The binder, an antibody Fv, covers a face of β-strands and neighbouring loops on a META domain-containing protein from Parapedobacter tibetensis. This surface mixes aromatic and aliphatic side chains with charged ones. All binding outcomes here rest on predicted structures, so both are computed rather than measured.

Target sequence: MIPFLLQIAGETQENSPVYIRFDKAKGSVNGFSGCNRFFGNFHNQDDYIKFNQLASTRMACAEAHKNKLEQEFLAILRDELLRFDVADQTLNIYKDDKLLLMFGLGPLEAL

Starting design: VH: QVQLQESGPGLVAPSQSLSITCTVSGFSLTSRYINWVRQPPGKGLEWLGMIWPAGNTSYNSALKSRLSISKDNSKSQVFLKMNSLHTDDTARYYCAREVPPILLYWGQGTTLTVSS VL: DIVLTQSPASLSASVGETVTITCRASGNVNDLLAWYQQKQGKSPQLLVYYADDLLDGVPSRFSGSGSGTQYSLKINSLQPEDFGSYYCQHGFLNPFTFGGGTKLEIK

Co-folded model of the target and the binder:
Amino acid sequence: MIPFLLQIAGETQENSPVYIRFDKAKGSVNGFSGCNRFFGNFHNQDDYIKFNQLASTRMACAEAHKNKLEQEFLAILRDELLRFDVADQTLNIYKDDKLLLMFGLGPLEAL
Amino acid sequence: QVQLQESGPGLVAPSQSLSITCTVSGFSLTSRYINWVRQPPGKGLEWLGMIWPAGNTSYNSALKSRLSISKDNSKSQVFLKMNSLHTDDTARYYCAREVPPILLYWGQGTTLTVSS
Amino acid sequence: DIVLTQSPASLSASVGETVTITCRASGNVNDLLAWYQQKQGKSPQLLVYYADDLLDGVPSRFSGSGSGTQYSLKINSLQPEDFGSYYCQHGFLNPFTFGGGTKLEIK
């Protein structure tokens, strides 16, 4: 089951190619941020999560709004004070009790 | 029911240009990524390039001076063009839908023979 | 460009044996490594993605492992339908590249 982006900062993302994959054994994270592939590390303790050493490929989208969404997505992941929860079919990322990212859980084939 | 199907000329002479069409169904080209891969007879797979939903492209470094990828979103078609063909360009040509960076769905491929 | 060196180039094994195919990258690909099976006359089919995630529907006798620059595909208890060619592919940076392939023949 792969977390795929449903919302960013309250805005629904229909048919988004954006996804994130966690490898808990290696503490690594990989995915696609809309214009670029990204990768890095993560750790979580209790209900907080922190992403480290996030790097990405350096491809620009032709449309400026897609570049802005990607920049917003990656900026959220780089924040120092993120909390998370896993509800039923979603993975949710918060800052200061505000939902910033919502991911649905589905098979790779749905992407 | 994601499907991709390649079609091309089959046989072309050296120095001519190639145009292969990938026709897709079950998804929109405005939201998904298409890659091109070729395979010479009896040899391995070689990545040729890709096209983003927004129309950005990236190419194999050794071939980029001869390659062009474009698409027509309304016709659900992606085009691979290659100029200045050599006999070494003889291969089976595939298009594939990427789930970045994974090539999950492949067409059946179409064979190009470059021969006089 | 990241070069993937795949070994062995060819391999013969009997049904029921276990085989391992290796893929070595010229630079760190950060687990962005996939394995494909290609049967003669057919398109490649994804087996493993992100180094060790098995695609749904792929038999559990297949497994991927590795990190950094060294990756492996293991096939336990070979079946007659496993013969064909196997390719690794990295998706870390453009251009994508494939390993040279491993032809698996079952006797």
């Amino acid at each position: 089951m792969i977390p795929f982006l449903l919302q960013i900062a309250g805005e629904t993302q229909e048919n988004s190619p954006v996804y994130i994959r966690f490898d808990k054994a290696k503490g690594s994270v990989n995915g696609f941020s809309g214009c670029n592939r990204f990768f890095g590390n993560f750790h979580n303790q209790d209900d907080y999560i922190k992403f480290n050493q996030l790097a990405s490929t350096r491809m620009a989208c032709a449309e400026a709004h897609k570049n802005k969404l990607e920049q917003e997505f990656l900026a959220i992941l780089r924040d120092e004070l993120l909390r998370f929860d896993v509800a039923d079919q979603t993975l949710n990322i918060y800052k200061d009790d505000k939902l910033l990212l919502m991911f649905g859980l589905g098979p790779l084939e749905a992407l | 029911q994601v499907q991709l199907q390649e079609s091309g000329p089959g046989l072309v002479a050296p120095s001519q240009s190639l145009s292969i069409t990938c026709t897709v169904s079950g998804f929109s080209l405005t939201s998904r990524y298409i890659n091109w891969v070729r395979q010479p007879p009896g040899k391995g797979l070689e990545w040729l390039g890709m096209i983003w939903p927004a129309g950005n492209t990236s190419y194999n470094s050794a071939l980029k001076s001869r390659l062009s990828i474009s698409k027509d979103n309304s016709k659900s078609q992606v085009f691979l063009k290659m100029n200045s063909l050599h006999t070494d360009d003889t291969a089976r040509y595939y298009c594939a839908r990427e789930v970045p960076p994974i090539l999950l769905y492949w067409g059946q491929g179409t064979t190009l023979t470059v021969s006089s | 460009d990241i070069v993937l060196t795949q070994s062995p180039a060819s391999l013969s094994a009997s049904v029921g044996e276990t085989v391992t195919i290796t893929c070595r990258a010229s630079g760190n690909v950060n687990d962005l490594l996939a394995w494909y099976q290609q049967k003669q006359g057919k398109s490649p089919q994804l087996l493993v993605y992100y180094a060790d995630d098995l695609l749904d529907g792929v038999p559990s006798r297949f497994s991927g492992s590795g990190s950094g620059t060294q990756y492996s595909l293991k096939i336990n208890s070979l079946q007659p339908e496993d013969f064909g060619s196997y390719y690794c592919q990295h998706g870390f940076l453009n251009p994508f590249t494939f390993g040279g392939g491993t032809k698996l023949e079952i006797k």

The prefixes H: and L: mark the binder's heavy and light chains, and residues without a prefix belong to the target. Numbering is sequential along each chain rather than by an antibody scheme. Each variant is built on the running best, initially the starting design, and compared with it.

Consider H:W52F. Relative to the running best, predicted affinity is lowered. In CDR-H2, the tryptophan lies against M59 and hydrogen-bonds to the backbone of C35. Phenylalanine cannot donate that bond, which may matter in this setting, but the variant has no reliable pose to confirm it. The swap is set aside.

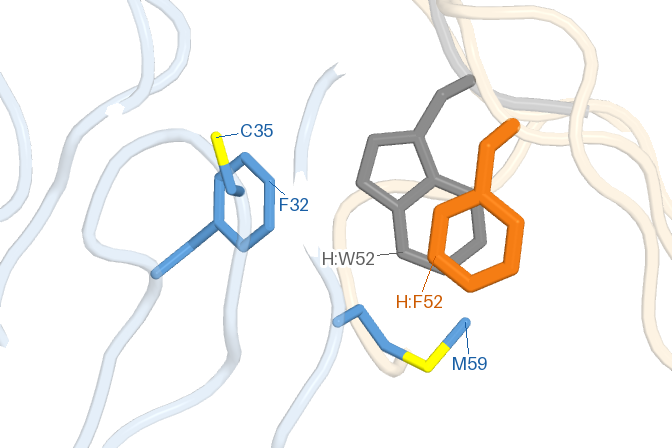
H:W52F near F32, C35 and M59, with the old side chain in gray, the new one in orange and target residues in blue. Only one of the repeated predictions is pictured each time, with dashes for its possible hydrogen bonds; the text follows the consensus of the predictions, so the two can differ.

For H:P100H, the predicted outcome is a loss of affinity. This CDR-H3 proline rests on F32 while its backbone hydrogen-bonds to Y19. Histidine is larger and more polar, and may not fit the space. Its placement is uncertain, and proline stays.

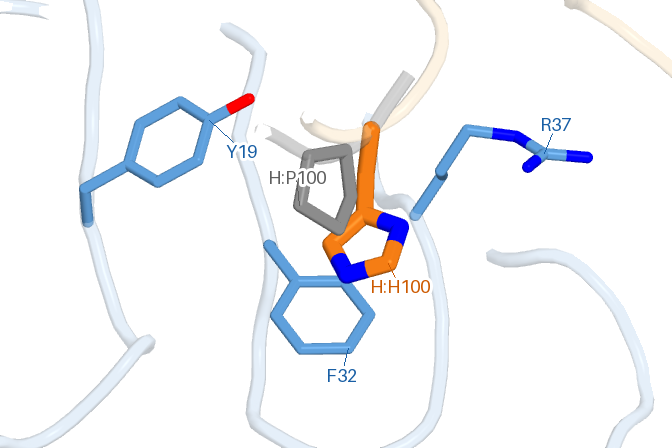
H:P100H with target residues Y19, F32 and R37.

When it comes to H:V99S with L:N30I, modelled binding gets worse. H:V99 in CDR-H3 contacts L111, and L:N30 in CDR-L1 contacts F39. Serine gives up nonpolar surface and isoleucine adds some, but without a trustworthy pose their effects cannot be separated. Neither is kept.

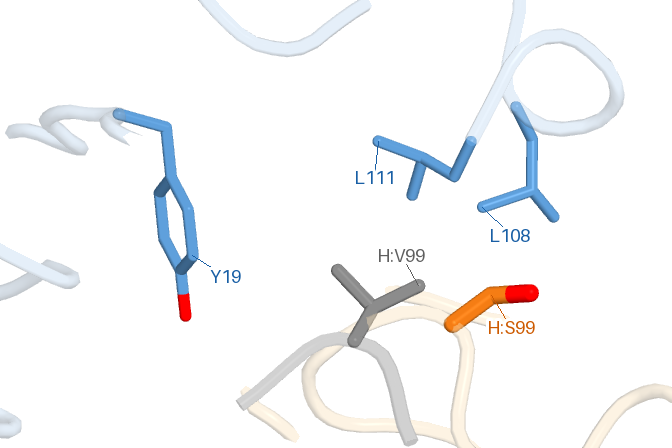
H:V99S beside Y19, L108 and L111.

The variant combining H:A54K and H:R97V shows reduced predicted binding. Lysine puts a long, charged chain where a CDR-H2 alanine meets A62, while valine removes the CDR-H3 arginine that hydrogen-bonds to the L111 backbone. Either could be costly, and the model settles on no clear arrangement. Both are dropped.

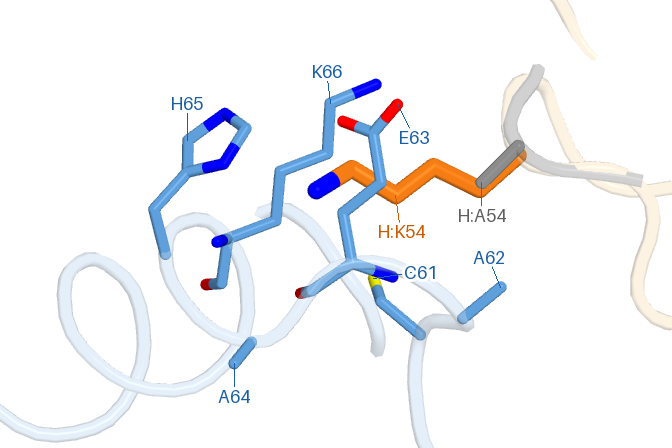
H:A54K, laid onto the earlier design's pose, beside the target segment from C61 to K66.

Against the target, the L:N94D form is predicted to perform better than the running best. The CDR-L3 asparagine hydrogen-bonds to R37, and aspartate turns this into a salt bridge. Adding a complementary charge with almost no change in shape plausibly explains the gain. This variant becomes the running best.

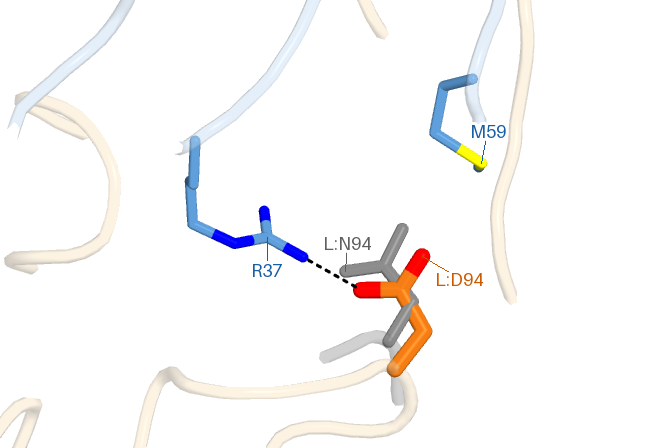
L:N94D with R37 and M59.

Consider H:Y33F, H:W52F and H:P101D together. Predicted affinity is raised by a large margin, and the pose shifts. In CDR-H1, H:F33 keeps the tyrosine's contact with F32, gives up its hydrogen bond to the C35 backbone and reaches R37. H:F52 retains M59 and adds F32. In CDR-H3, where proline simply lay against R37, H:D101 forms a salt bridge with it and hydrogen-bonds to Y19 and N30.

Elsewhere, H:P53 gains P17 and F32, and H:N56 gains M59, while H:P100 loses its earlier contacts with Y19 and F32, and H:L104 leaves L108. No single swap can take the credit, and because H:W52F was unfavorable alone, its effect appears to depend on its neighbours. All three are carried forward.

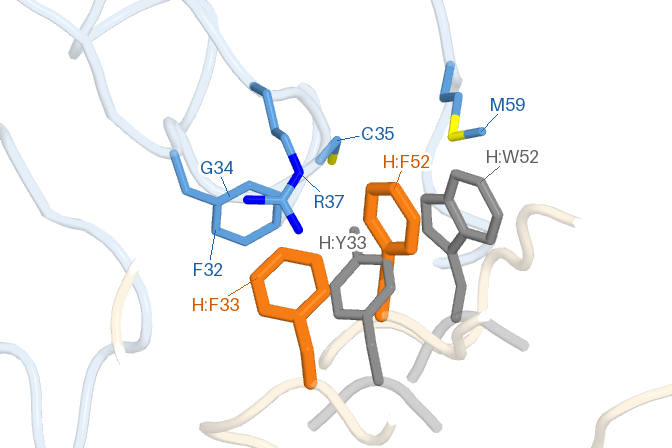
H:W52F and H:Y33F among F32, G34, C35, R37 and M59.

For H:T30L, H:R32V and H:D101S, the predicted outcome is a large loss of affinity. In CDR-H1, H:T30 grazes P17 and H:R32 lies on F4, whereas neither replacement holds a steady contact. H:S101 only brushes Y19 and R37, losing the aspartate's hydrogen bonds and salt bridge. H:P100 trades F4 for L111, and H:N56 loses its bond to the A60 backbone. The missing carboxylate is a likely cause, though it is not tested alone. The running best stands.

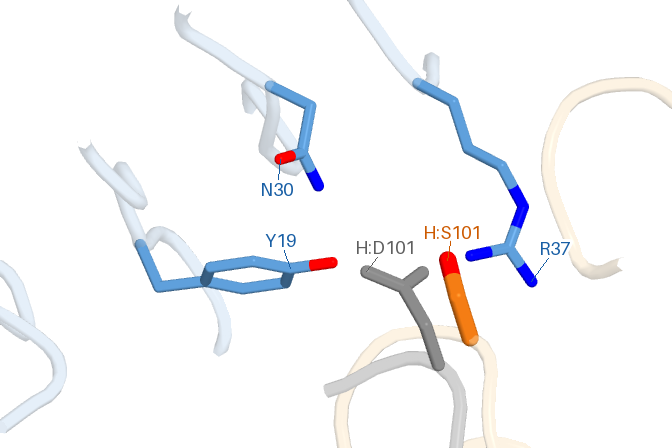
H:D101S facing Y19, N30 and R37.

When it comes to L:N30L, modelled binding stays about where it was. The asparagine now makes only glancing contact with R21, and leucine is similarly marginal against R21 and F39. This CDR-L1 position seems too peripheral for added hydrophobicity to count, and the swap is not adopted.

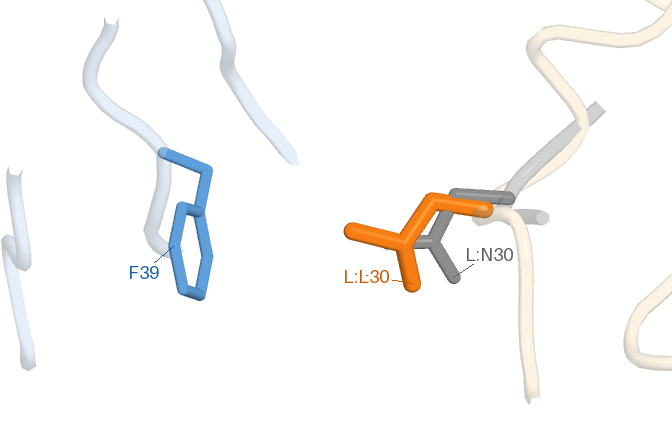
L:N30L near F39.

The variant carrying H:F52I, L:Y49P and L:F96Q shows reduced predicted binding. Isoleucine keeps F32 but exchanges M59 for C35. Proline at the framework position L:49 still meets L108, while glutamine in CDR-L3 largely loses the ring's contact with R37. H:V99 also comes away from L111. Each swap removes an aromatic ring, so poorer packing is a reasonable inference, although the cost cannot be apportioned. None is retained.

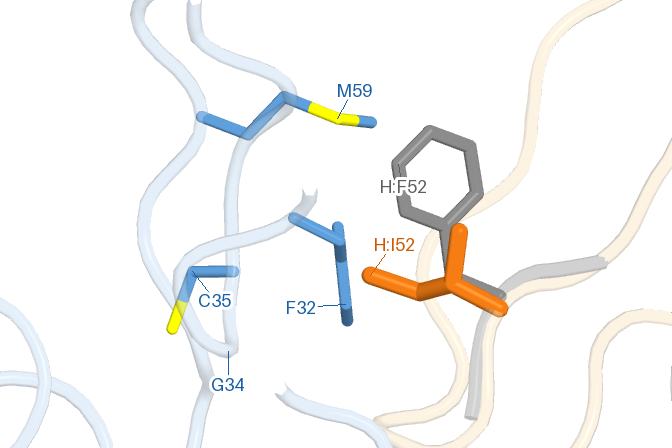
H:F52I with F32, G34, C35 and M59.

Against the target, the H:R32S form is predicted to outperform the running best. The CDR-H1 arginine lies on F4, whereas serine makes no lasting contact. Nearby, H:F33 moves from R37 to P17, H:F52 picks up R37, and H:N56 switches its hydrogen bond from the backbone of A60 to that of C35. The benefit may be indirect, with removal of a long side chain letting the neighbouring loops settle. This becomes the running best.

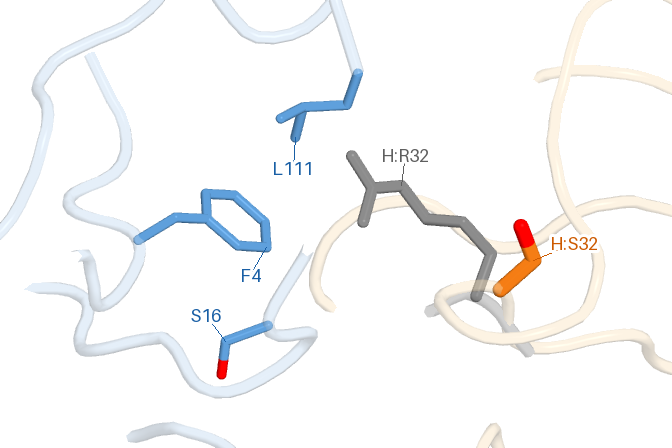
H:R32S in the vicinity of F4, S16 and L111.

Consider H:V99P. Relative to the running best, predicted affinity is sharply lowered. Valine nestles against L108 and L111, while the proline variant cannot be placed with confidence. A proline directly before H:P100 removes a backbone NH and restricts the loop, which may distort CDR-H3. Valine is kept.

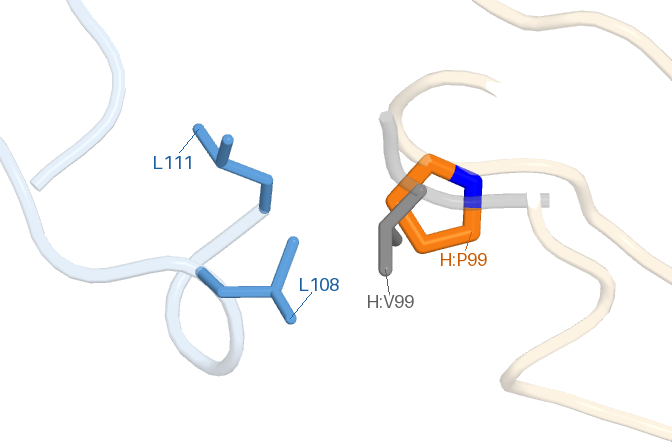
H:V99P next to L108 and L111.

For H:F33S with L:Y50I, the predicted outcome is a large loss of affinity. H:F33 covers P17 and F32, and L:Y50 in CDR-L2 covers I2 and R21. Neither replacement offers a broad, flat ring, and no dependable pose emerges. Either or both rings may be needed, and the pair is discarded.

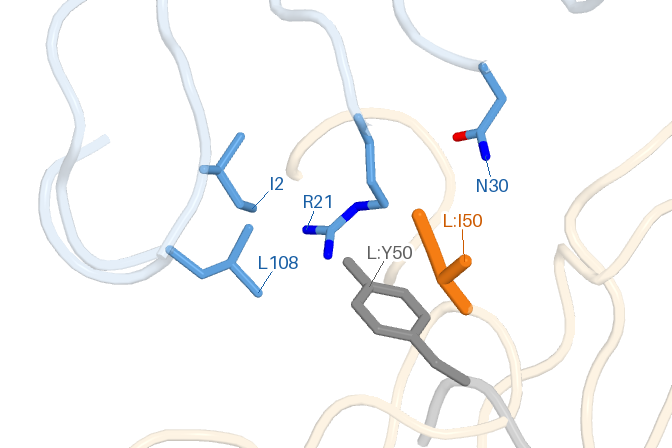
L:Y50I with I2, R21, N30 and L108.

When it comes to H:P100G, modelled binding is essentially unchanged. Proline now sits among I2, F4, Y19, L108 and L111, while glycine just skims Y19. New contacts of H:L104 with L108 and E109, and of H:S31 with N15, may compensate. The site evidently tolerates a smaller residue in the model, but the running best keeps proline.

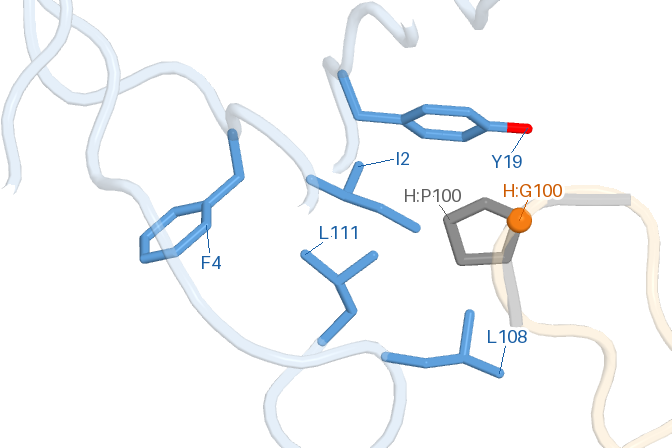
H:P100G amid I2, F4, Y19, L108 and L111.

The variant with H:F52E, H:Y105S and L:D94G shows greatly reduced predicted binding. Glutamate puts a charge where a ring meets F32, R37 and M59. Serine replaces the CDR-H3 tyrosine that hydrogen-bonds to the E109 backbone, and glycine removes a salt bridge to R37. With the pose unresolved, any of these could be responsible. None goes forward.

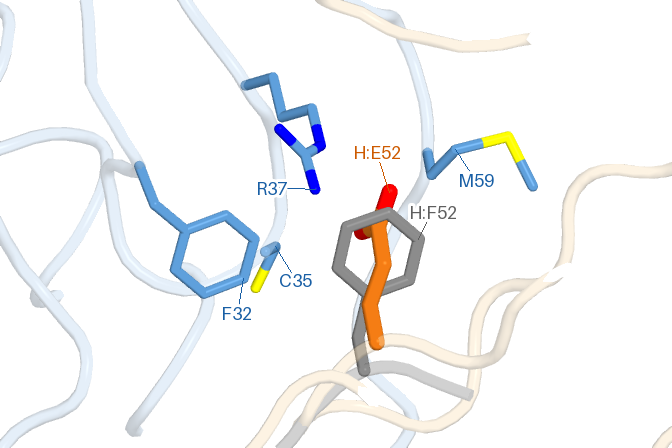
H:F52E beside F32, C35, R37 and M59.

Against the target, the H:F52L form is predicted to perform worse than the running best. Leucine keeps M59 but loses F32 and R37. H:M50 now touches R37, and H:N56 loses its bond to the C35 backbone. Hydrophobicity alone seems insufficient here, probably because a flat ring spans these residues better. Phenylalanine remains.

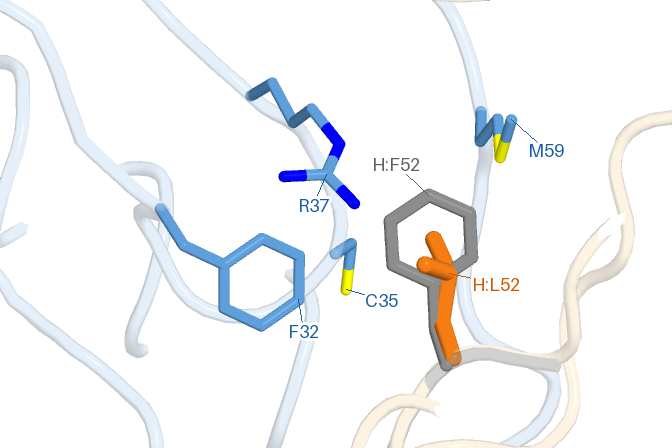
H:F52L with F32, C35, R37 and M59.

Consider H:S31N with L:F96W. Relative to the running best, predicted affinity is raised. In CDR-H1, serine is only in faint contact with N15 and P17, whereas the longer asparagine hydrogen-bonds to the N15 backbone. Tryptophan keeps the phenylalanine's contact with R37, using a broader ring. Either could supply the gain, which comes even though H:V99 loses L111 and H:D101 loses its salt bridge to R37. Both enter the running best.

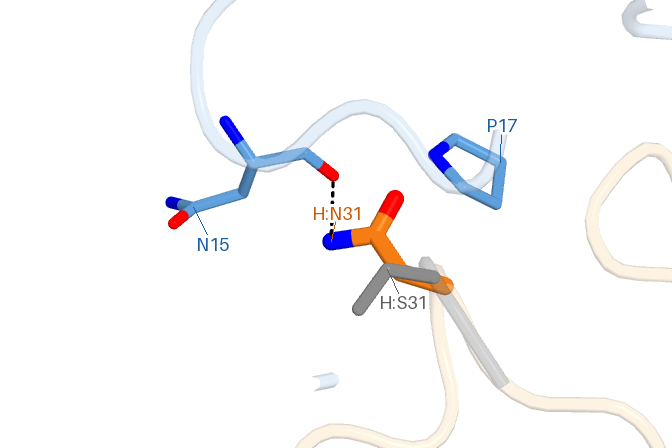
H:S31N near N15 and P17.

For H:P100M, the predicted outcome is a large loss of affinity. Methionine preserves the proline's contacts with I2, Y19 and L108, losing only F4, and H:D101 regains its salt bridge to R37. These contacts do not explain so large a drop. Since glycine is tolerated and histidine is not, limited room is a possible reason. The swap is rejected.

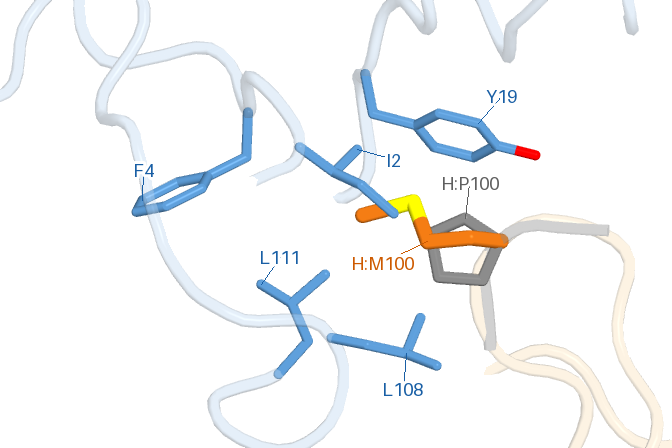
H:P100M among I2, F4, Y19, L108 and L111.

The overall best design carries H:S31N, H:R32S, H:Y33F, H:W52F, H:P101D, L:N94D and L:F96W. It has a confidently modelled interface and is predicted to bind far better than the starting design.

Final design: VH: QVQLQESGPGLVAPSQSLSITCTVSGFSLTNSFINWVRQPPGKGLEWLGMIFPAGNTSYNSALKSRLSISKDNSKSQVFLKMNSLHTDDTARYYCAREVPDILLYWGQGTTLTVSS VL: DIVLTQSPASLSASVGETVTITCRASGNVNDLLAWYQQKQGKSPQLLVYYADDLLDGVPSRFSGSGSGTQYSLKINSLQPEDFGSYYCQHGFLDPWTFGGGTKLEIK

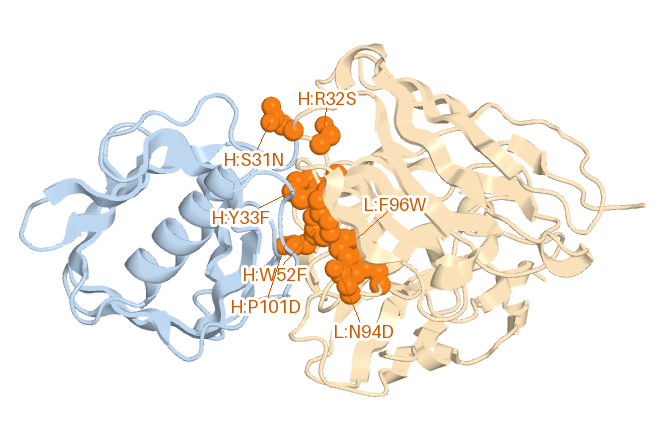
The whole final complex, with the target in pale blue, the binder in pale orange and side chains that differ from the start as orange spheres.

For this target, the predictions favor a binder that surrounds R37 with acidic and aromatic side chains. H:E98 and L:D94 supply salt bridges, the latter supported by a single swap, while H:F52 and L:W96 lie against the arginine. Aspartate is favored at H:101, where it hydrogen-bonds to Y19 and N30 even without its salt bridge. The nonpolar patch of P17, F32 and M59 is best covered by the rings of H:F33, H:F52 and H:P53, with the caveat that phenylalanine at H:52 is favored only in company with other swaps.

Near I2, F4 and L108, the models prefer compact residues, namely valine at H:99 and proline or glycine at H:100. Around the edges, the best design uses a small serine at H:32, keeps L:Y50 against R21, and hydrogen-bonds to the target backbone through H:N31, H:N56 and H:R97. The predictions argue against long or bulky side chains at H:100, proline at H:99 and non-aromatic residues at H:52, and against combinations that strip away interface rings or the acids near R37.